An isoleucine on a strand of cystatin-B, a cysteine protease inhibitor, offered the binder both a branched side chain to pack against and a backbone to pair with. Binding was never measured in this run, and every structure and outcome described here is a computed prediction.

Target sequence: MCVYPHFGRTGRLRNKKFSRFCSPLFNKMSGTQGGLGEVEDVTPEIQTMCDEVKAAVEEKVGKKYDVYTAKKYKNQIVAGTNYFIKVHVGGDDYIHIRLFEMLPVHGNKRELHSIHTSKTESDEIVYF

Starting minibinder, 90 residues: SLPRRRVIRTLEGIIETLKILAKNPGADKKAVFEILIRIVKDKIEEVKKDGFNVEMLEEVLSILQKFAKYPNNVNFETVIQFTEEVIADL

That isoleucine was target I77. In the starting design, binder K66, F67 and Y70 gathered around it, while binder N73 and N75, in the loop between helices 3 and 4, hydrogen-bonded to it main chain to main chain. Helix 3 also reached the target loop carrying L103 and H106, and helix 4 lay against target V78 and A79.

Round 1 made the mutation F67->Q in helix 3, which was predicted to destabilize the complex. The phenylalanine had rested on target I77, and a polar amide was probably a poor substitute beside that hydrocarbon. The variant could not be placed reliably, so the starting design remained the running best.

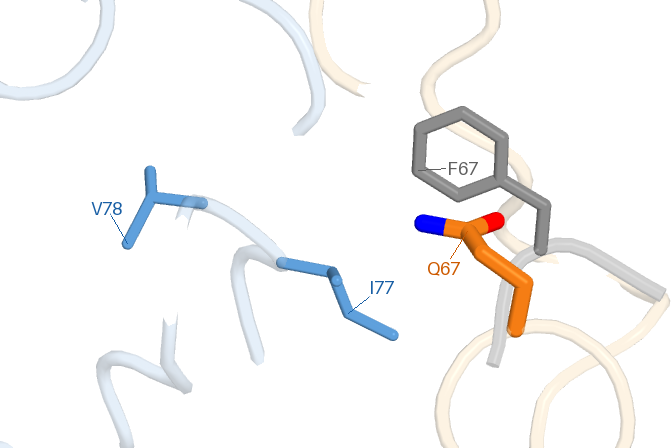
Binder F67->Q beside target I77 and V78, with the old side chain in gray, the new one in orange and target residues in blue. In every panel, a dashed line is a polar contact in that particular model; the description keeps to bonds found in a majority of the models.

In round 2, I63->L in helix 3 was predicted to stabilize the complex and was carried forward. Isoleucine had touched target A79 and L103; leucine kept only L103, while binder E59 shifted its packing from target H106 to V105. Leucine's greater helix propensity may have helped, since the contacts alone showed no obvious advantage.

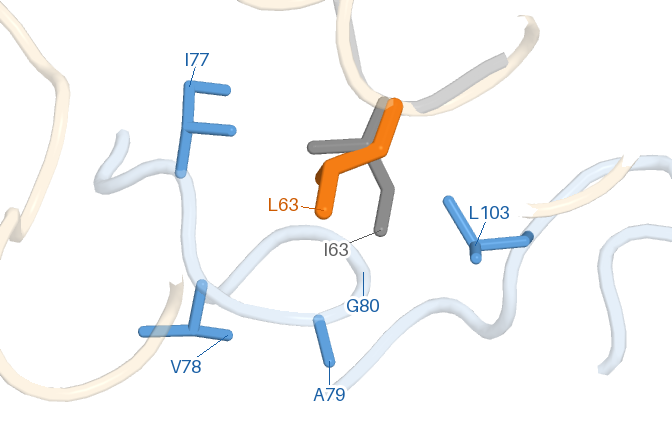
Binder I63->L near target A79, G80 and L103, with the old binder laid onto the new pose.

Round 3 brought K66->L, a turn further along, and a large predicted stabilization made it the running best. Lysine had packed against target I77 and L103, hydrogen-bonded to T81 and formed a salt bridge with E101. Leucine gave up those polar links and settled against target I77, G80 and P104, while binder S62 gained a hydrogen bond to the backbone of target V105. This largely nonpolar patch apparently suited a compact hydrophobe better than a long, charged chain.

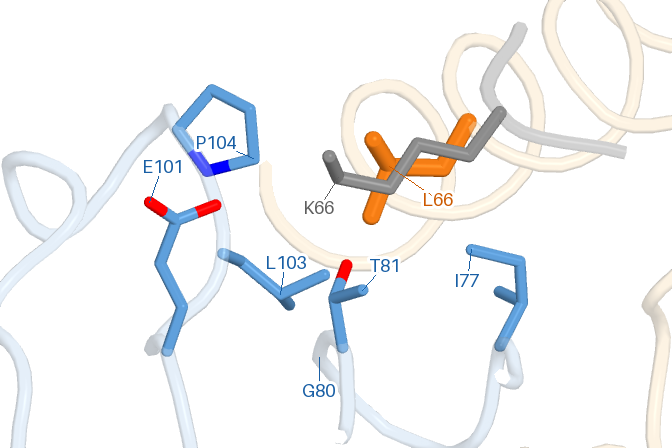
Binder K66->L among target I77, G80, T81, E101, L103 and P104.

Round 4 paired Y70->H in the loop with T83->I in helix 4, leaving predicted stability about the same, and neither was kept. Histidine preserved the tyrosine's contact with target I77, though not with target N75. Binder position 83 had no lasting contact with the target as either residue.

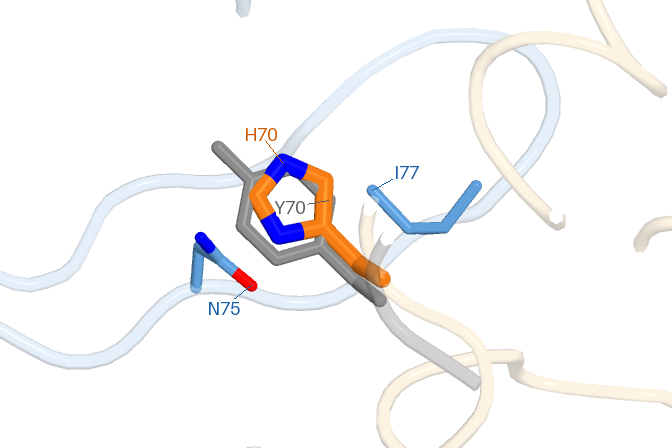
Binder Y70->H beside target N75 and I77.

V74->H in the loop and F82->Y in helix 4, tried in round 5, were predicted to destabilize the complex strongly and were dropped. Valine had only grazed target G34, G35 and I77, whereas phenylalanine had leaned on target R20 and A79. Both replacements added bulk and polarity, but with no dependable model of the bound variant, neither could be singled out.

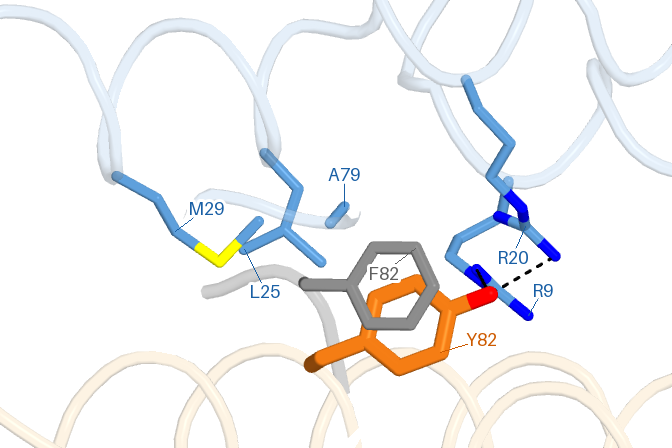
Binder F82->Y with target R9, R20, L25, M29 and A79.

Round 6 combined N73->S in the loop with V79->W in helix 4; the predicted destabilization was large, and the running best stood. Binder N73 had touched target G37 and hydrogen-bonded to target N75 and the I77 backbone, while binder V79 sat against target V78. Serine may have been too short, or tryptophan too large, but no trustworthy bound arrangement emerged to tell which.

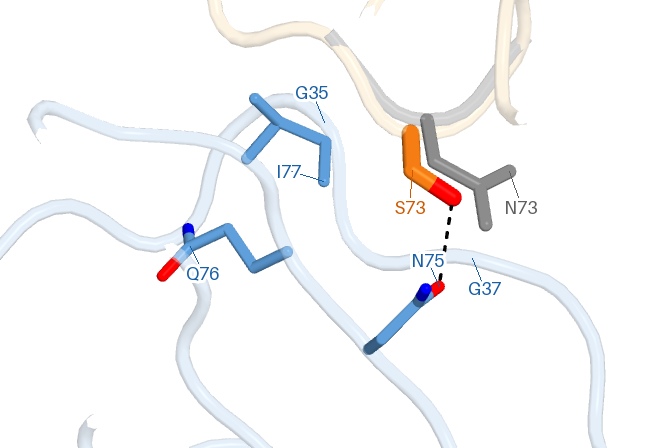
Binder N73->S near target G37, N75, Q76 and I77.

In round 7, E59->A in helix 3 and N75->V in the loop were predicted to destabilize the complex sharply and were set aside. Alanine lost the glutamate's salt bridge to target R20 and its hydrogen bond to H106. Valine retained the backbone pairing with target I77 and packed against Q76 and V78, but the asparagine's hydrogen bonds to target T32 and G34 vanished. Binder S62 also let go of target V105. The lost polar contacts plausibly explained the result, although each mutation's share was unknown.

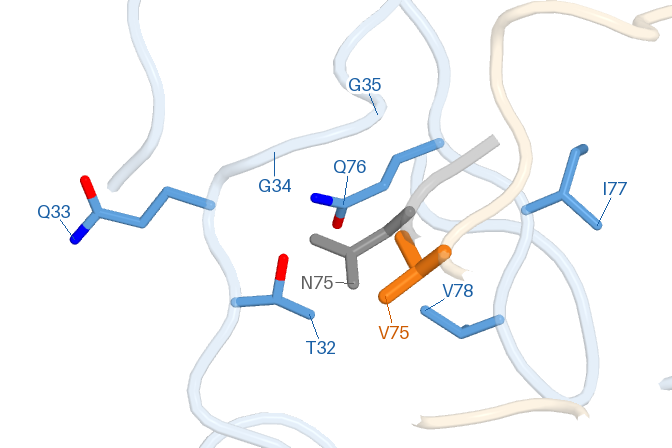
Binder N75->V with target T32, G34, Q76, I77 and V78.

Round 8 put Y70->H and N73->Y together in the loop, a pair predicted to destabilize the complex greatly and not retained. The variant's position on the target was uncertain. Because the histidine had been tolerated in round 4, suspicion fell on the new tyrosine, whose ring may not have fitted where asparagine had met target G37 and N75.

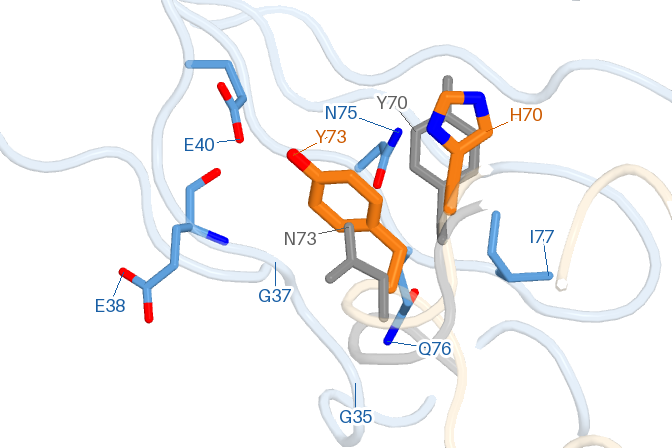
Binder N73->Y and Y70->H near target G37, N75 and I77, with the variant laid onto the earlier design's pose.

Round 9 tried T17->V in helix 1, with no appreciable effect on predicted stability, so threonine stayed. Exchanging a hydroxyl for a methyl preserved the side chain's shape, and neither residue engaged the target in any consistent way.

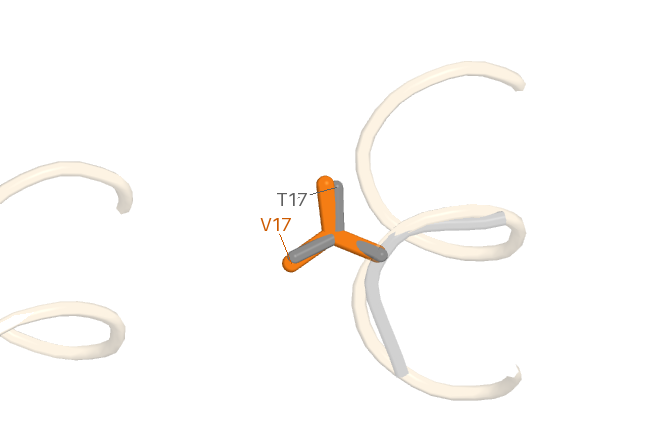
Binder T17->V, with no target residue close enough to be drawn.

For round 10, E59->D in helix 3 accompanied N73->F in the loop, and a large predicted destabilization ruled the pair out. No reliable complex was obtained. The shorter aspartate may have fallen short of target R20 and H106, while phenylalanine lacked an amide to hydrogen-bond with target N75. Either could have been responsible.

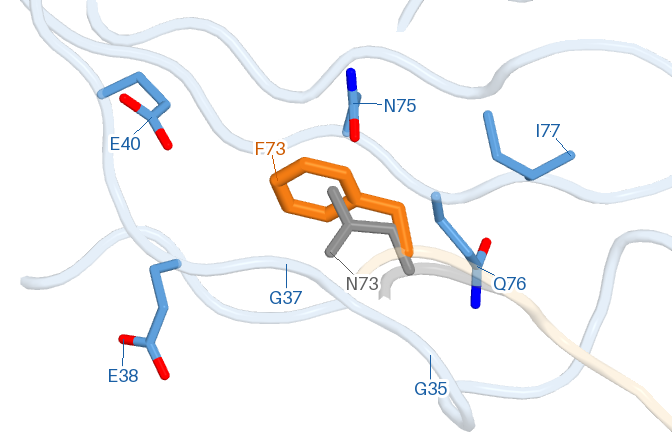
Binder N73->F near target G37, N75 and I77, with the variant superposed on the earlier design's pose.

Round 11 made L66->M in helix 3, which was predicted to destabilize the complex severely, so leucine remained. Methionine still reached target I77 but lost G80 and P104. Elsewhere, binder E59 lost its salt bridge to target R20, and binder N73 its contact with target G37. Hydrophobicity alone seemed insufficient: branched leucine probably filled this spot in a way that neither flexible methionine nor lysine could.

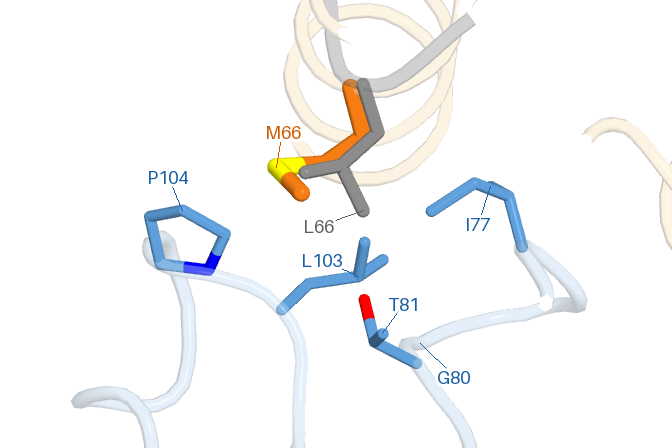
Binder L66->M among target I77, G80, T81, L103 and P104.

E77->L and Q81->D, both in helix 4, followed in round 12; they were predicted to destabilize the complex heavily and were discarded. The glutamate had only brushed target T32, and the glutamine had lain against target M29. Aspartate's short reach and low helix propensity might have mattered, but the variant docked too uncertainly for contacts to settle the cause.

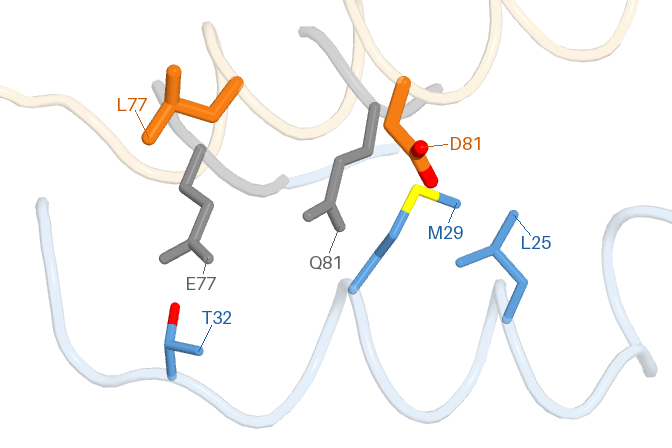
Binder Q81->D and E77->L near target L25, M29 and T32, with the variant laid onto the earlier design's pose.

Round 13 introduced T78->N and Q81->E in the same helix, giving a predicted stabilization and a new running best. Both old residues had contacted target M29, which they left as the binder shifted. Asparagine stayed against target V78 and hydrogen-bonded to the A79 backbone, while glutamate just reached target R9. Binder E59 and F82 parted from target R20, and F82 picked up target T10. The benefit may have come from this reseating as a whole, and could not be assigned to one mutation.

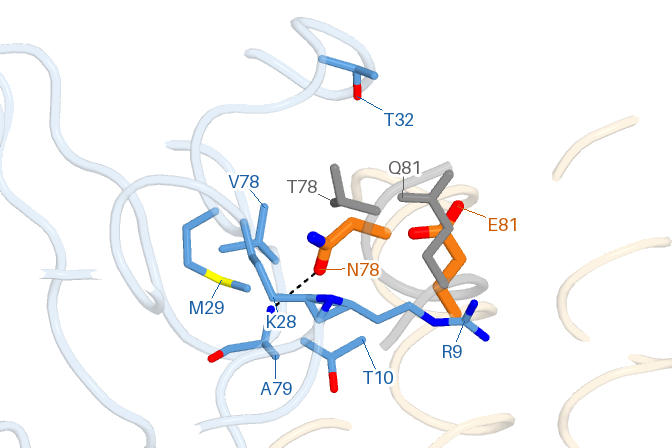
Binder T78->N and Q81->E with target R9, T10, M29, V78 and A79.

In round 14, D89->Q near the end of helix 4 was predicted to be roughly neutral and was not adopted. Aspartate's salt bridges with target R12 and R14 gave way to glutamine packing against target F7, and binder F82 lost target T10. Those bridges may have been worth little in competition with water, or the new packing may have compensated.

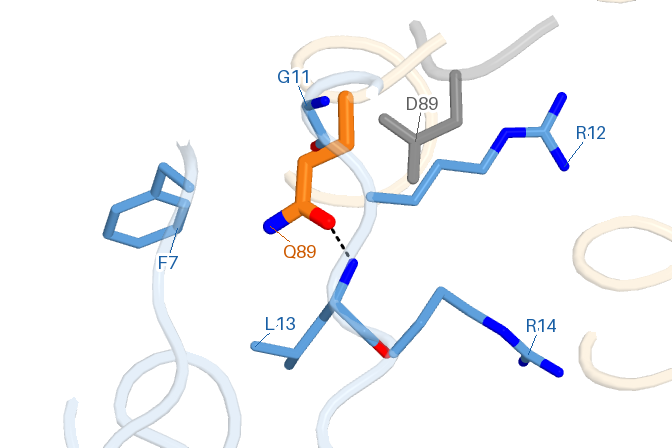
Binder D89->Q beside target F7, R12 and R14.

Round 15 joined F67->M in helix 3 with A88->E in helix 4, and the pair, predicted to stabilize the complex, was carried forward. Methionine only skimmed target I77, where phenylalanine had packed, and binder L66 lost that contact. Glutamate came lightly against target R14, whereas alanine had lacked a regular partner. Meanwhile, binder N78 gained target T10 and binder F82 gained target L103. That packing, or an extra negative charge near the arginines, could have helped, but the mutations were never separated.

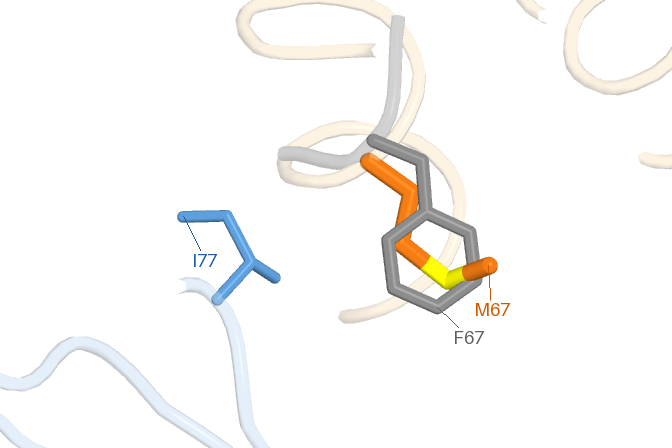
Binder F67->M beside target I77.

S62->E in helix 3 and Y70->H in the loop made up round 16, were predicted to destabilize the complex, and went no further. Glutamate kept serine's hydrogen bond to the target V105 backbone and added contact with P104, while histidine stayed on target I77. Binder L63 gained target A79, but binder L66 and F82 lost target P104 and L103, respectively. Given the histidine's earlier tolerance, the larger residue at position 62 may have disturbed neighboring packing.

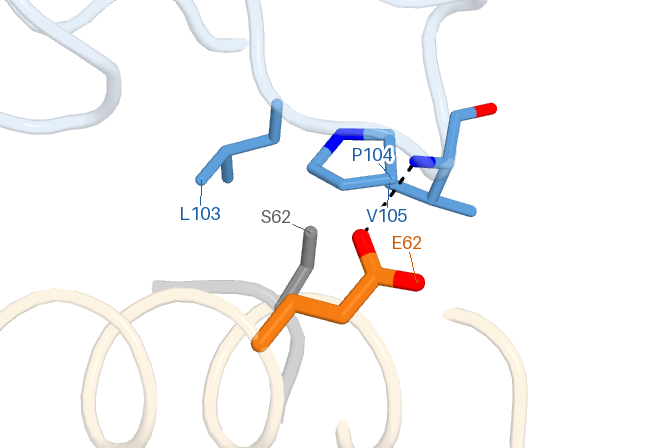
Binder S62->E beside target L103, P104 and V105.

Round 17 tested E85->Y in helix 4, and predicted stability scarcely moved, so the running best was unchanged. Glutamate had hydrogen-bonded to the backbone of target R9 and T10 and to the T10 side chain. Tyrosine instead met target F18 and F26 as the binder repositioned, and binder E59 lost a salt bridge to target R12. Aromatic packing seemed to offset the polar contacts given up.

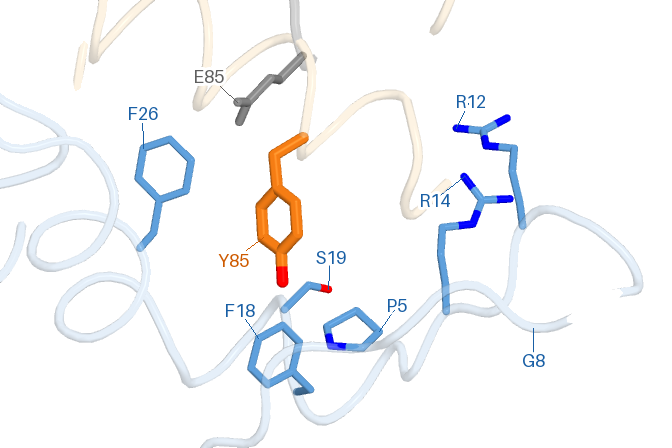
Binder E85->Y with target G8, R12, F18 and F26.

In round 18, E81->S in helix 4 was predicted neither to stabilize nor to destabilize the complex appreciably, and glutamate was kept. Its salt bridge with target R9 became a hydrogen bond from serine, while binder F82 lost target L103. A neutral polar partner for that arginine apparently served about as well.

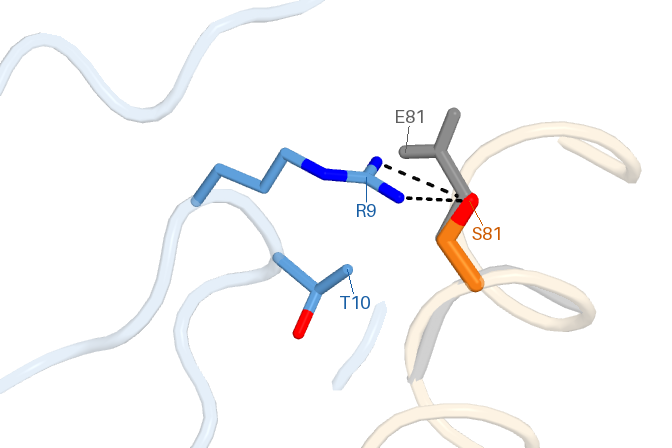
Binder E81->S beside target R9 and T10.

The best design overall was the one from round 15, carrying I63->L, K66->L, F67->M, T78->N, Q81->E and A88->E. It was predicted to form a far more stable complex than the starting design, and its interface was modelled with confidence.

Final sequence: SLPRRRVIRTLEGIIETLKILAKNPGADKKAVFEILIRIVKDKIEEVKKDGFNVEMLEEVLSLLQLMAKYPNNVNFENVIEFTEEVIEDL

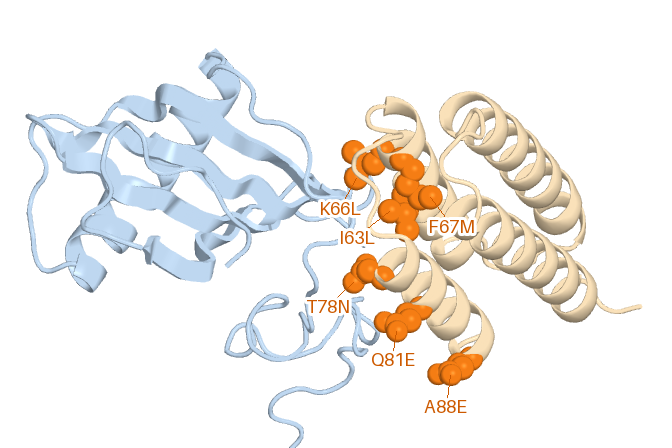
The whole final complex, with the target in pale blue, the binder in pale orange and the side chains that differ from the start as orange spheres.

Taken together, the predictions favored well-fitted hydrophobic side chains on helix 3: leucine at binder position 63 against target L103 and, most clearly, leucine at 66 against target G80 and P104. Beside them, a small S62 and an acidic E59 hydrogen-bonded to target V105 and H106. In the loop, the favored designs kept asparagines at 73 and 75, pairing with the target I77 backbone and supplying amides for nearby polar groups, although these were only ever replaced alongside other mutations.

On helix 4, the predictions favored N78 and nonpolar V79 and F82 over target V78 and A79, with acidic residues facing the target's arginine-rich loop from R9 to R14. Those at binder positions 81, 85 and 89 could each be replaced with little predicted effect. The clearest things to avoid were lysine or methionine at 66 and glutamine at 67. Less certainly, because the evidence came from paired mutations, the predictions argued against removing the loop asparagines, shortening E59, adding bulk at 62, 74, 79 or 82, or combining leucine at 77 with aspartate at 81.